Engineer: The target is a YkgJ family cysteine cluster protein from Nitrosopumilaceae: MLMFENLCGNCNHKNCCTDSAVPLVFSNDLQKIMKTEPVPEKYIQTKKINGKNIDTLKKKDNSIECVFWNAETSGCSIYESRPIDCRLYPFDIMYLNNSYHWIVYSCNENSDWKWSEKYLEFFESDEGFRELMKNIDIFTAHTKMILPEESKKTPFIILRKINWNDGDVL

The starting nanobody is: QVQLVESGGGLVQPRGSLRLSCAASGFTSSINLVSWYRQAPGKEREMVSTIFFEIDYTNYSDSVKGRFTISRDNAKNTVYLHMNSLKPEDTAVYYCNAMTLSGFPWGQGTQVTVSS

Predicted complex (target, then binder):
Amino acid sequence: MLMFENLCGNCNHKNCCTDSAVPLVFSNDLQKIMKTEPVPEKYIQTKKINGKNIDTLKKKDNSIECVFWNAETSGCSIYESRPIDCRLYPFDIMYLNNSYHWIVYSCNENSDWKWSEKYLEFFESDEGFRELMKNIDIFTAHTKMILPEESKKTPFIILRKINWNDGDVL
Amino acid sequence: QVQLVESGGGLVQPRGSLRLSCAASGFTSSINLVSWYRQAPGKEREMVSTIFFEIDYTNYSDSVKGRFTISRDNAKNTVYLHMNSLKPEDTAVYYCNAMTLSGFPWGQGTQVTVSS
């Protein structure tokens, strides 16, 4: 696991696997999950965001826990096959000032955040990132859905514009 | 709603071949992927093969890899399972299932019996 030593300054810990939000699942994500979890009906649900249908992971029945959260190990049972939404955490994407920006969920304004750049560049080169950018309007609408419910409790810092040429015409 | 109807099952000799069809009707543009499952008597239903509609990817269980091939014909709204080198342990009811925007509809199933 990569170290995020400057992430948590004076902020509360965040854990999307035991949170009200559920991760978005693209086709490239699903095909990776299906290698070990071959029955998507057990863990996929469809939600509407801004009039569009999107696929997400389910929560366990009557719980805030993601279907893949293992309380005994305090970890994700599909960690190596996590959707890109989960792999980005604590980073996320937000539409700001007519362009898409990388953000990080943190209140630590004293960090210079230089260490984050290698992760952002890695994500921008990842094959799954292409599918995310093709659906960036859905992805950022999903992010806004998460943020409004927890906006008062989930501080974030804007890092930089996304380095992506094919998606800038949106 | 999406409706699925399987066909092409039957009795076949060991090492024989068979092609199953999964014909889709209704709101077929909502289909993201189609999977074939099978259920042998007294056993749980298991995934056999999956074809994705939006990316170029197919998946197979280890028990059928190299012997079965999944494909689709968009003009006919049909997904096929081409089964070669059949074995008695392939005897089962085969079902197709679709992942759609409104749910996961199942077909009625088609029986495949490989004689011993």

Analyst: The structures and binding effects are all predictions rather than measurements, and they may be mistaken.

Engineer: Numbering each chain sequentially, what does I55Q/F104H do to the binder?

Analyst: It makes a far poorer predicted binder, so the starting design stays as our reference, the best so far. Binder I55 in CDR2 rests against target S27 and Q31, while F104 in CDR3 lies against target P40, E41 and I44. The variant has no reliable pose from which to read new contacts. Both mutations make a hydrophobic contact residue more polar, which may be the cost, but their effects can't be separated.

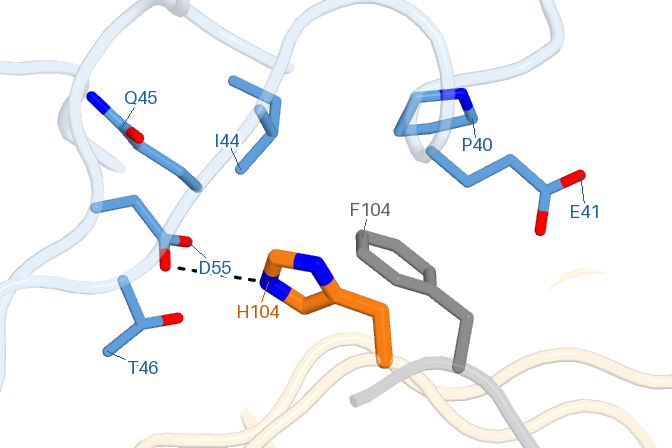
F104H is shown with the old side chain in gray, the new one in orange, and target residues including P40, E41 and I44 in blue. The close-ups each come from a single predicted structure, whose polar contacts are dashed; some don't hold up in repeat predictions, and the text doesn't count them.

Engineer: What about F52Q/F104K?

Analyst: Predicted affinity falls sharply. In the reference, F52 in CDR2 covers L30, Q31 and M34 on a target helix. Glutamine there and lysine at 104 replace two aromatic rings with a polar group and a charge, probably giving up nonpolar packing. The variant can't be placed with confidence, and this pair alone doesn't show which mutation matters more.

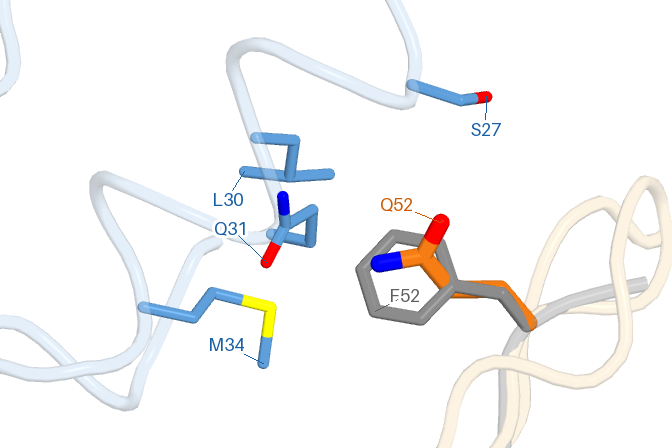
F52Q is shown with target S27, L30, Q31 and M34, with the variant laid onto the reference's pose.

Engineer: How does Y57W compare?

Analyst: It is predicted to bind more weakly, so tyrosine stays. Y57 in CDR2 leans on target Q31. Tryptophan is bulkier and lacks the hydroxyl, so it may fit less well beside the helix, though its pose is too uncertain to confirm that.

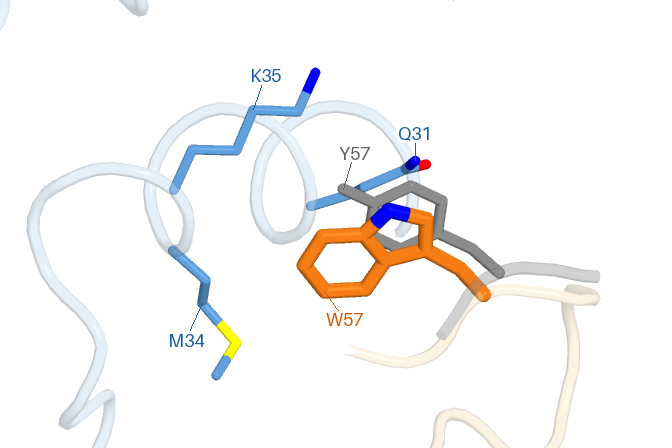
Y57W is shown beside target Q31, M34 and K35.

Engineer: And N59L?

Analyst: That variant is a better predicted binder and becomes the reference. N59 in CDR2 only grazes target M34, whereas leucine settles against both M34 and K35. A nonpolar side chain plausibly suits the methionine and the hydrocarbon stretch of the lysine. Elsewhere, binder Y57 gains a hydrogen bond to target K35, and framework Y37 loses contact with target V39.

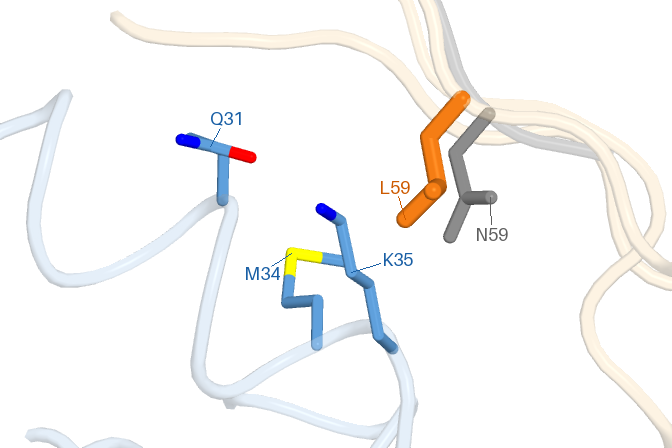
N59L is shown with target Q31, M34 and K35.

Engineer: What happens with S35F?

Analyst: It is expected to hurt badly, and we keep serine. S35 in CDR1 makes only marginal contact with target M34. A phenyl ring may need more room than this spot offers, but there is no dependable pose to show a clash.

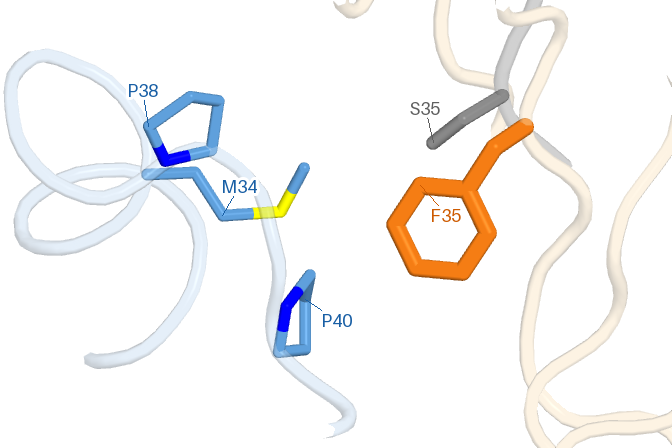
S35F is shown near target M34, P38 and P40.

Engineer: What does E54F do?

Analyst: Predicted affinity rises, so the reference now carries E54F/N59L. The contacts don't explain the gain, since glutamate and phenylalanine at this CDR2 position both just brush target S27. Binder Y37 also regains its contact with target V39 while losing a hydrogen bond to the backbone of target P38.

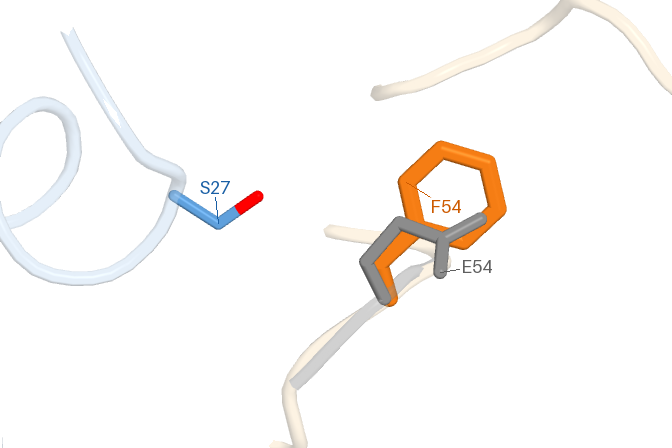
E54F is shown next to target S27.

Engineer: How does F104K fare alone?

Analyst: It is predicted to bind far worse, and F104 stays. The ring sits against target P40, E41 and I44, while the lysine variant has no trustworthy placement. One might hope for a salt bridge with E41, but the proline and isoleucine probably call for a broad nonpolar partner. Here the mutation is damaging even without F52Q.

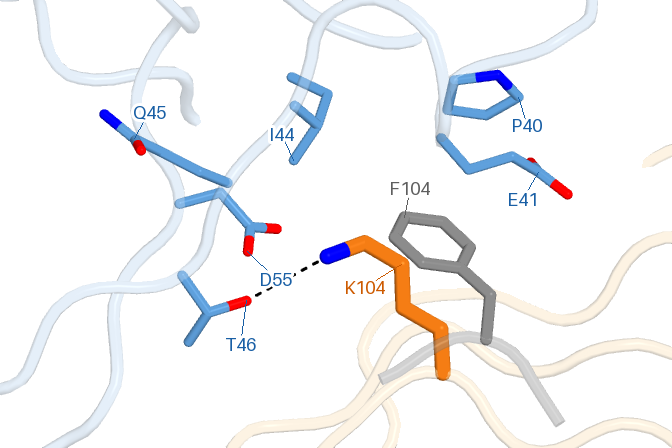
F104K is shown among target P40, E41, I44, Q45, T46 and D55.

Engineer: And F104M at the same position?

Analyst: This is also a much poorer predicted binder, with no reliable pose, and it is dropped. Methionine is hydrophobic, so that property alone seems insufficient against target P40 and I44. Taken with the histidine and lysine variants, this suggests a preference for phenylalanine's flat, rigid, nonpolar ring.

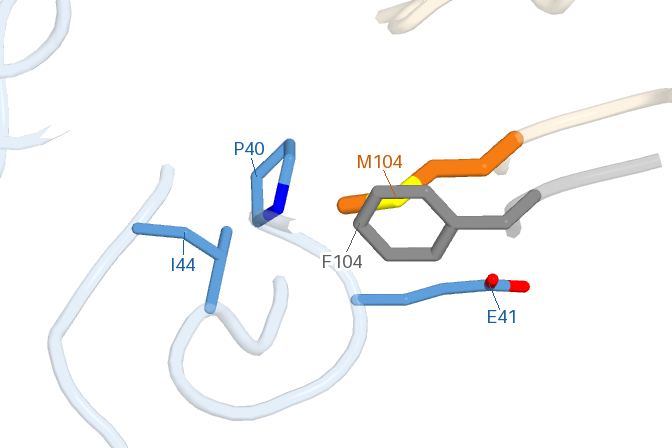
F104M is shown with target P40, E41 and I44.

Engineer: What comes of S35Y?

Analyst: Predicted affinity falls steeply, leaving the reference unchanged. Serine scarcely reaches target M34, and the tyrosine variant can't be positioned confidently. Both rings tried here fare alike, which points to bulk as the likely problem. A light contact need not mean there is space to fill.

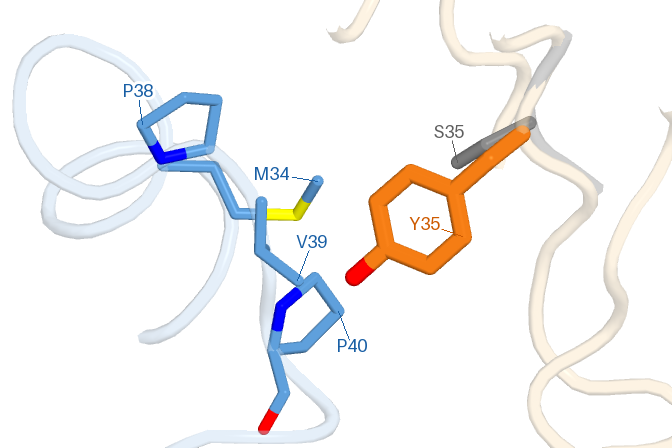
S35Y is shown with target M34, P38, V39 and P40, with the variant laid onto the reference's pose.

Engineer: What about L59F?

Analyst: The variant is predicted to bind much more weakly, so leucine stays. In the current reference, L59 rests on target M34. Phenylalanine is also nonpolar, but larger and stiffer, and may not fit against the helix. Its own contacts are too uncertain to describe.

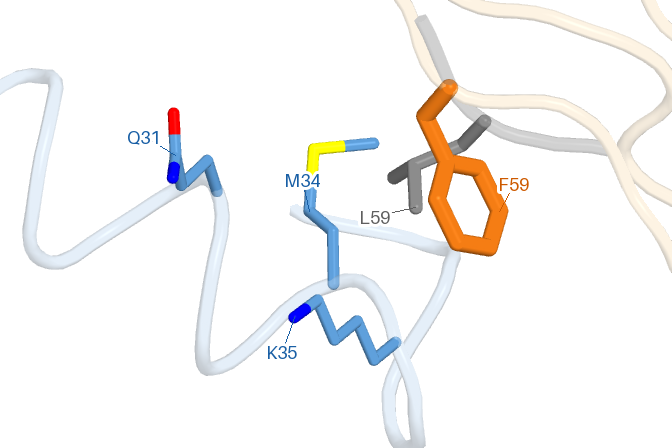
L59F is shown beside target Q31, M34 and K35.

Engineer: How does M99K/L101A do?

Analyst: It is predicted to bind more tightly, and both CDR3 mutations join the reference. Binder M99 contacts target L30, P40 and D55. Lysine gives up P40, keeps the other two and forms a salt bridge with D55. At 101, alanine still meets target N53 despite being smaller than leucine.

Elsewhere, binder Y37 recovers its hydrogen bond to the target P38 backbone, L59 regains target K35, and F52 loses target M34. The charge pairing is an appealing explanation, but neither mutation appears alone, so the gain belongs to the pair.

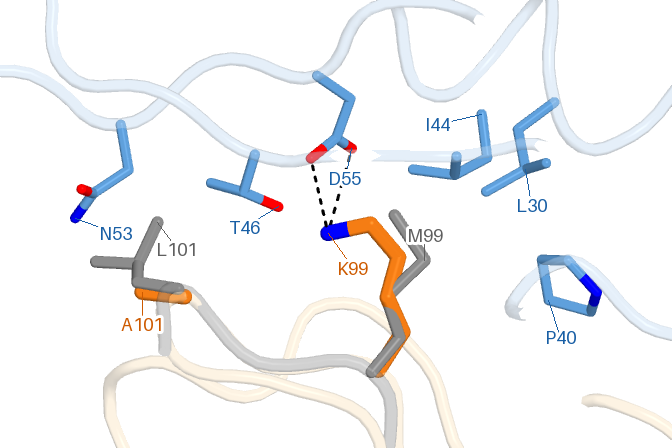
M99K/L101A is shown with target L30, P40, I44, T46, N53 and D55.

Engineer: What does L59F do on this new reference?

Analyst: It again gives a far poorer predicted binder and is set aside. This time the contacts can be read: leucine touches target M34 and K35, while phenylalanine keeps only K35. Binder T50 also loses M34, and K99 loses target L30. New contacts from binder F52 to target S27, and a hydrogen bond from K99 to target T46, apparently don't compensate. The ring may disrupt the fit around M34.

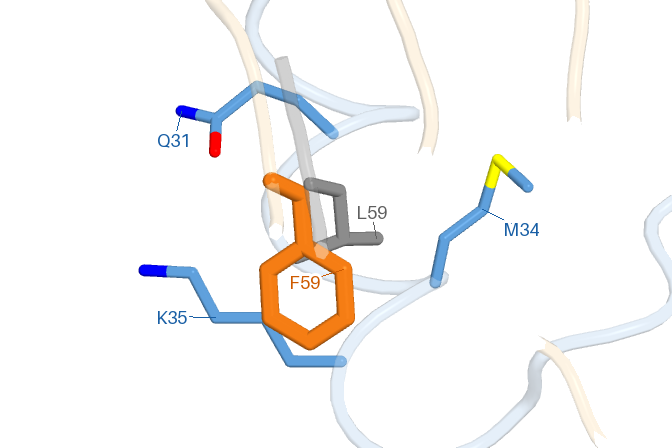
L59F is shown with target Q31, M34 and K35.

Engineer: And T100N?

Analyst: Predicted affinity is about the same, so the reference keeps threonine. Either side chain at this CDR3 position hardly reaches target T46, which may be why the swap matters little. Neighbouring binder K99 trades its contact with target L30 for a hydrogen bond to T46.

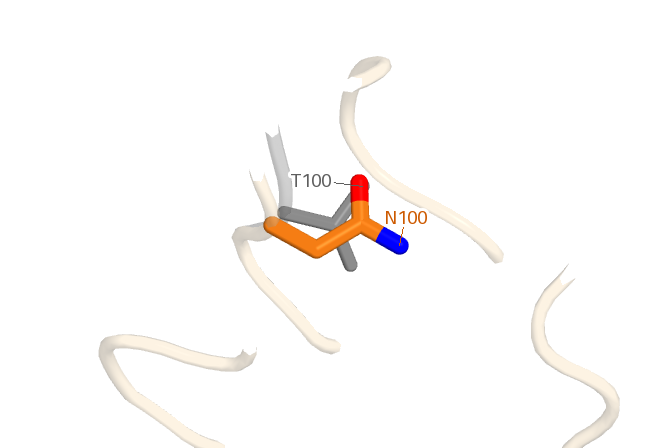
T100N is shown with no target residue close enough to be drawn.

Engineer: What is the effect of F54M/Y57R?

Analyst: It is predicted to bind about as well, and isn't carried forward. Position 54 still only skims target S27. Binder Y57 hydrogen-bonds to target Q31 and K35; arginine loses those bonds but stays against Q31 and forms a salt bridge with target E127.

Around them, binder F52 regains target M34, L59 picks up target Q31, I55 shifts from target Q31 to N28, and N32 loses a hydrogen bond to target S27. Gains and losses may cancel, though the mutations' separate effects are unknown.

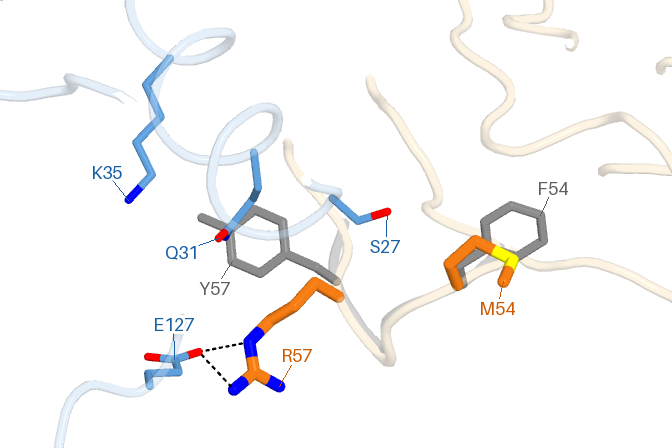
F54M/Y57R is shown with target S27, Q31, K35 and E127.

Engineer: How about Y57F?

Analyst: Predicted binding is essentially unchanged, and tyrosine stays. Phenylalanine keeps the contact with target Q31 but lacks the hydrogen bonds to Q31 and K35. Those bonds therefore seem to add little, and tryptophan's trouble more likely comes from its shape than from the missing hydroxyl.

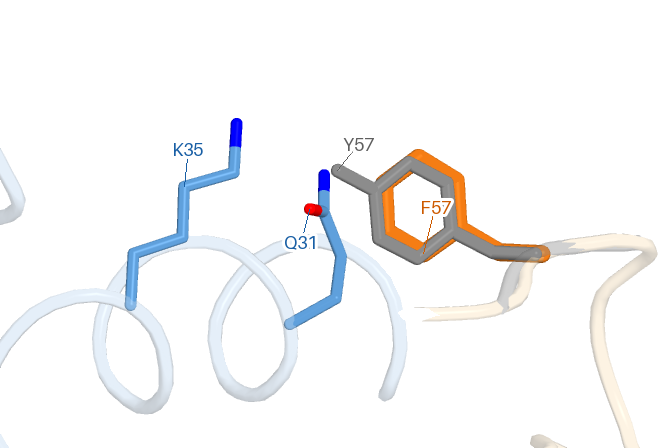
Y57F is shown beside target Q31 and K35.

Engineer: Which design is best overall?

Analyst: The one carrying E54F/N59L/M99K/L101A. It is predicted to bind far better than the start, with moderate confidence in the modelled interface. Its sequence is: QVQLVESGGGLVQPRGSLRLSCAASGFTSSINLVSWYRQAPGKEREMVSTIFFFIDYTLYSDSVKGRFTISRDNAKNTVYLHMNSLKPEDTAVYYCNAKTASGFPWGQGTQVTVSS

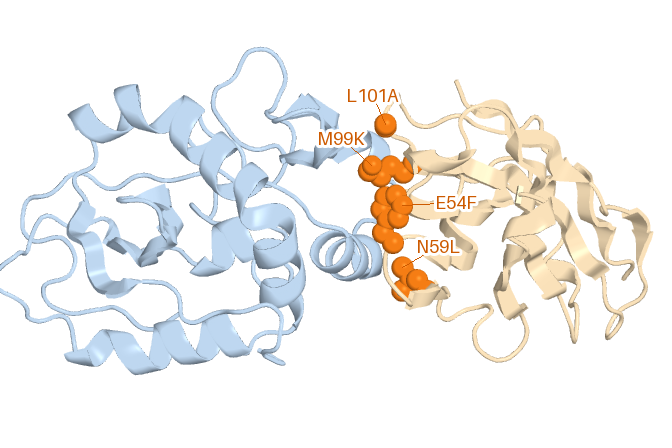
The whole final complex is shown with the target in pale blue, the binder in pale orange, and the side chains that differ from the start as orange spheres.

Engineer: What does this target want from a binder?

Analyst: The predictions favor largely nonpolar cover along the target's helical stretch from S27 to K35, supplied by binder L33, T50, F52, I55, Y57 and L59. Leucine suits 59 better than asparagine or phenylalanine, and 57 accepts tyrosine or phenylalanine. At 54, phenylalanine is favored over glutamate for unclear reasons.

They also favor phenylalanine at 104 against target P40, E41 and I44, with framework Y37 and M47 meeting target P38 and W106 hydrogen-bonding to E41. Lysine at 99, facing target D55, is favored together with alanine at 101.

The predictions argue against aromatic rings at binder positions 35 and 59, tryptophan at 57, and replacing F104. Glutamine at 52 or 55 remains uncertain, because each appears only alongside a mutation of F104.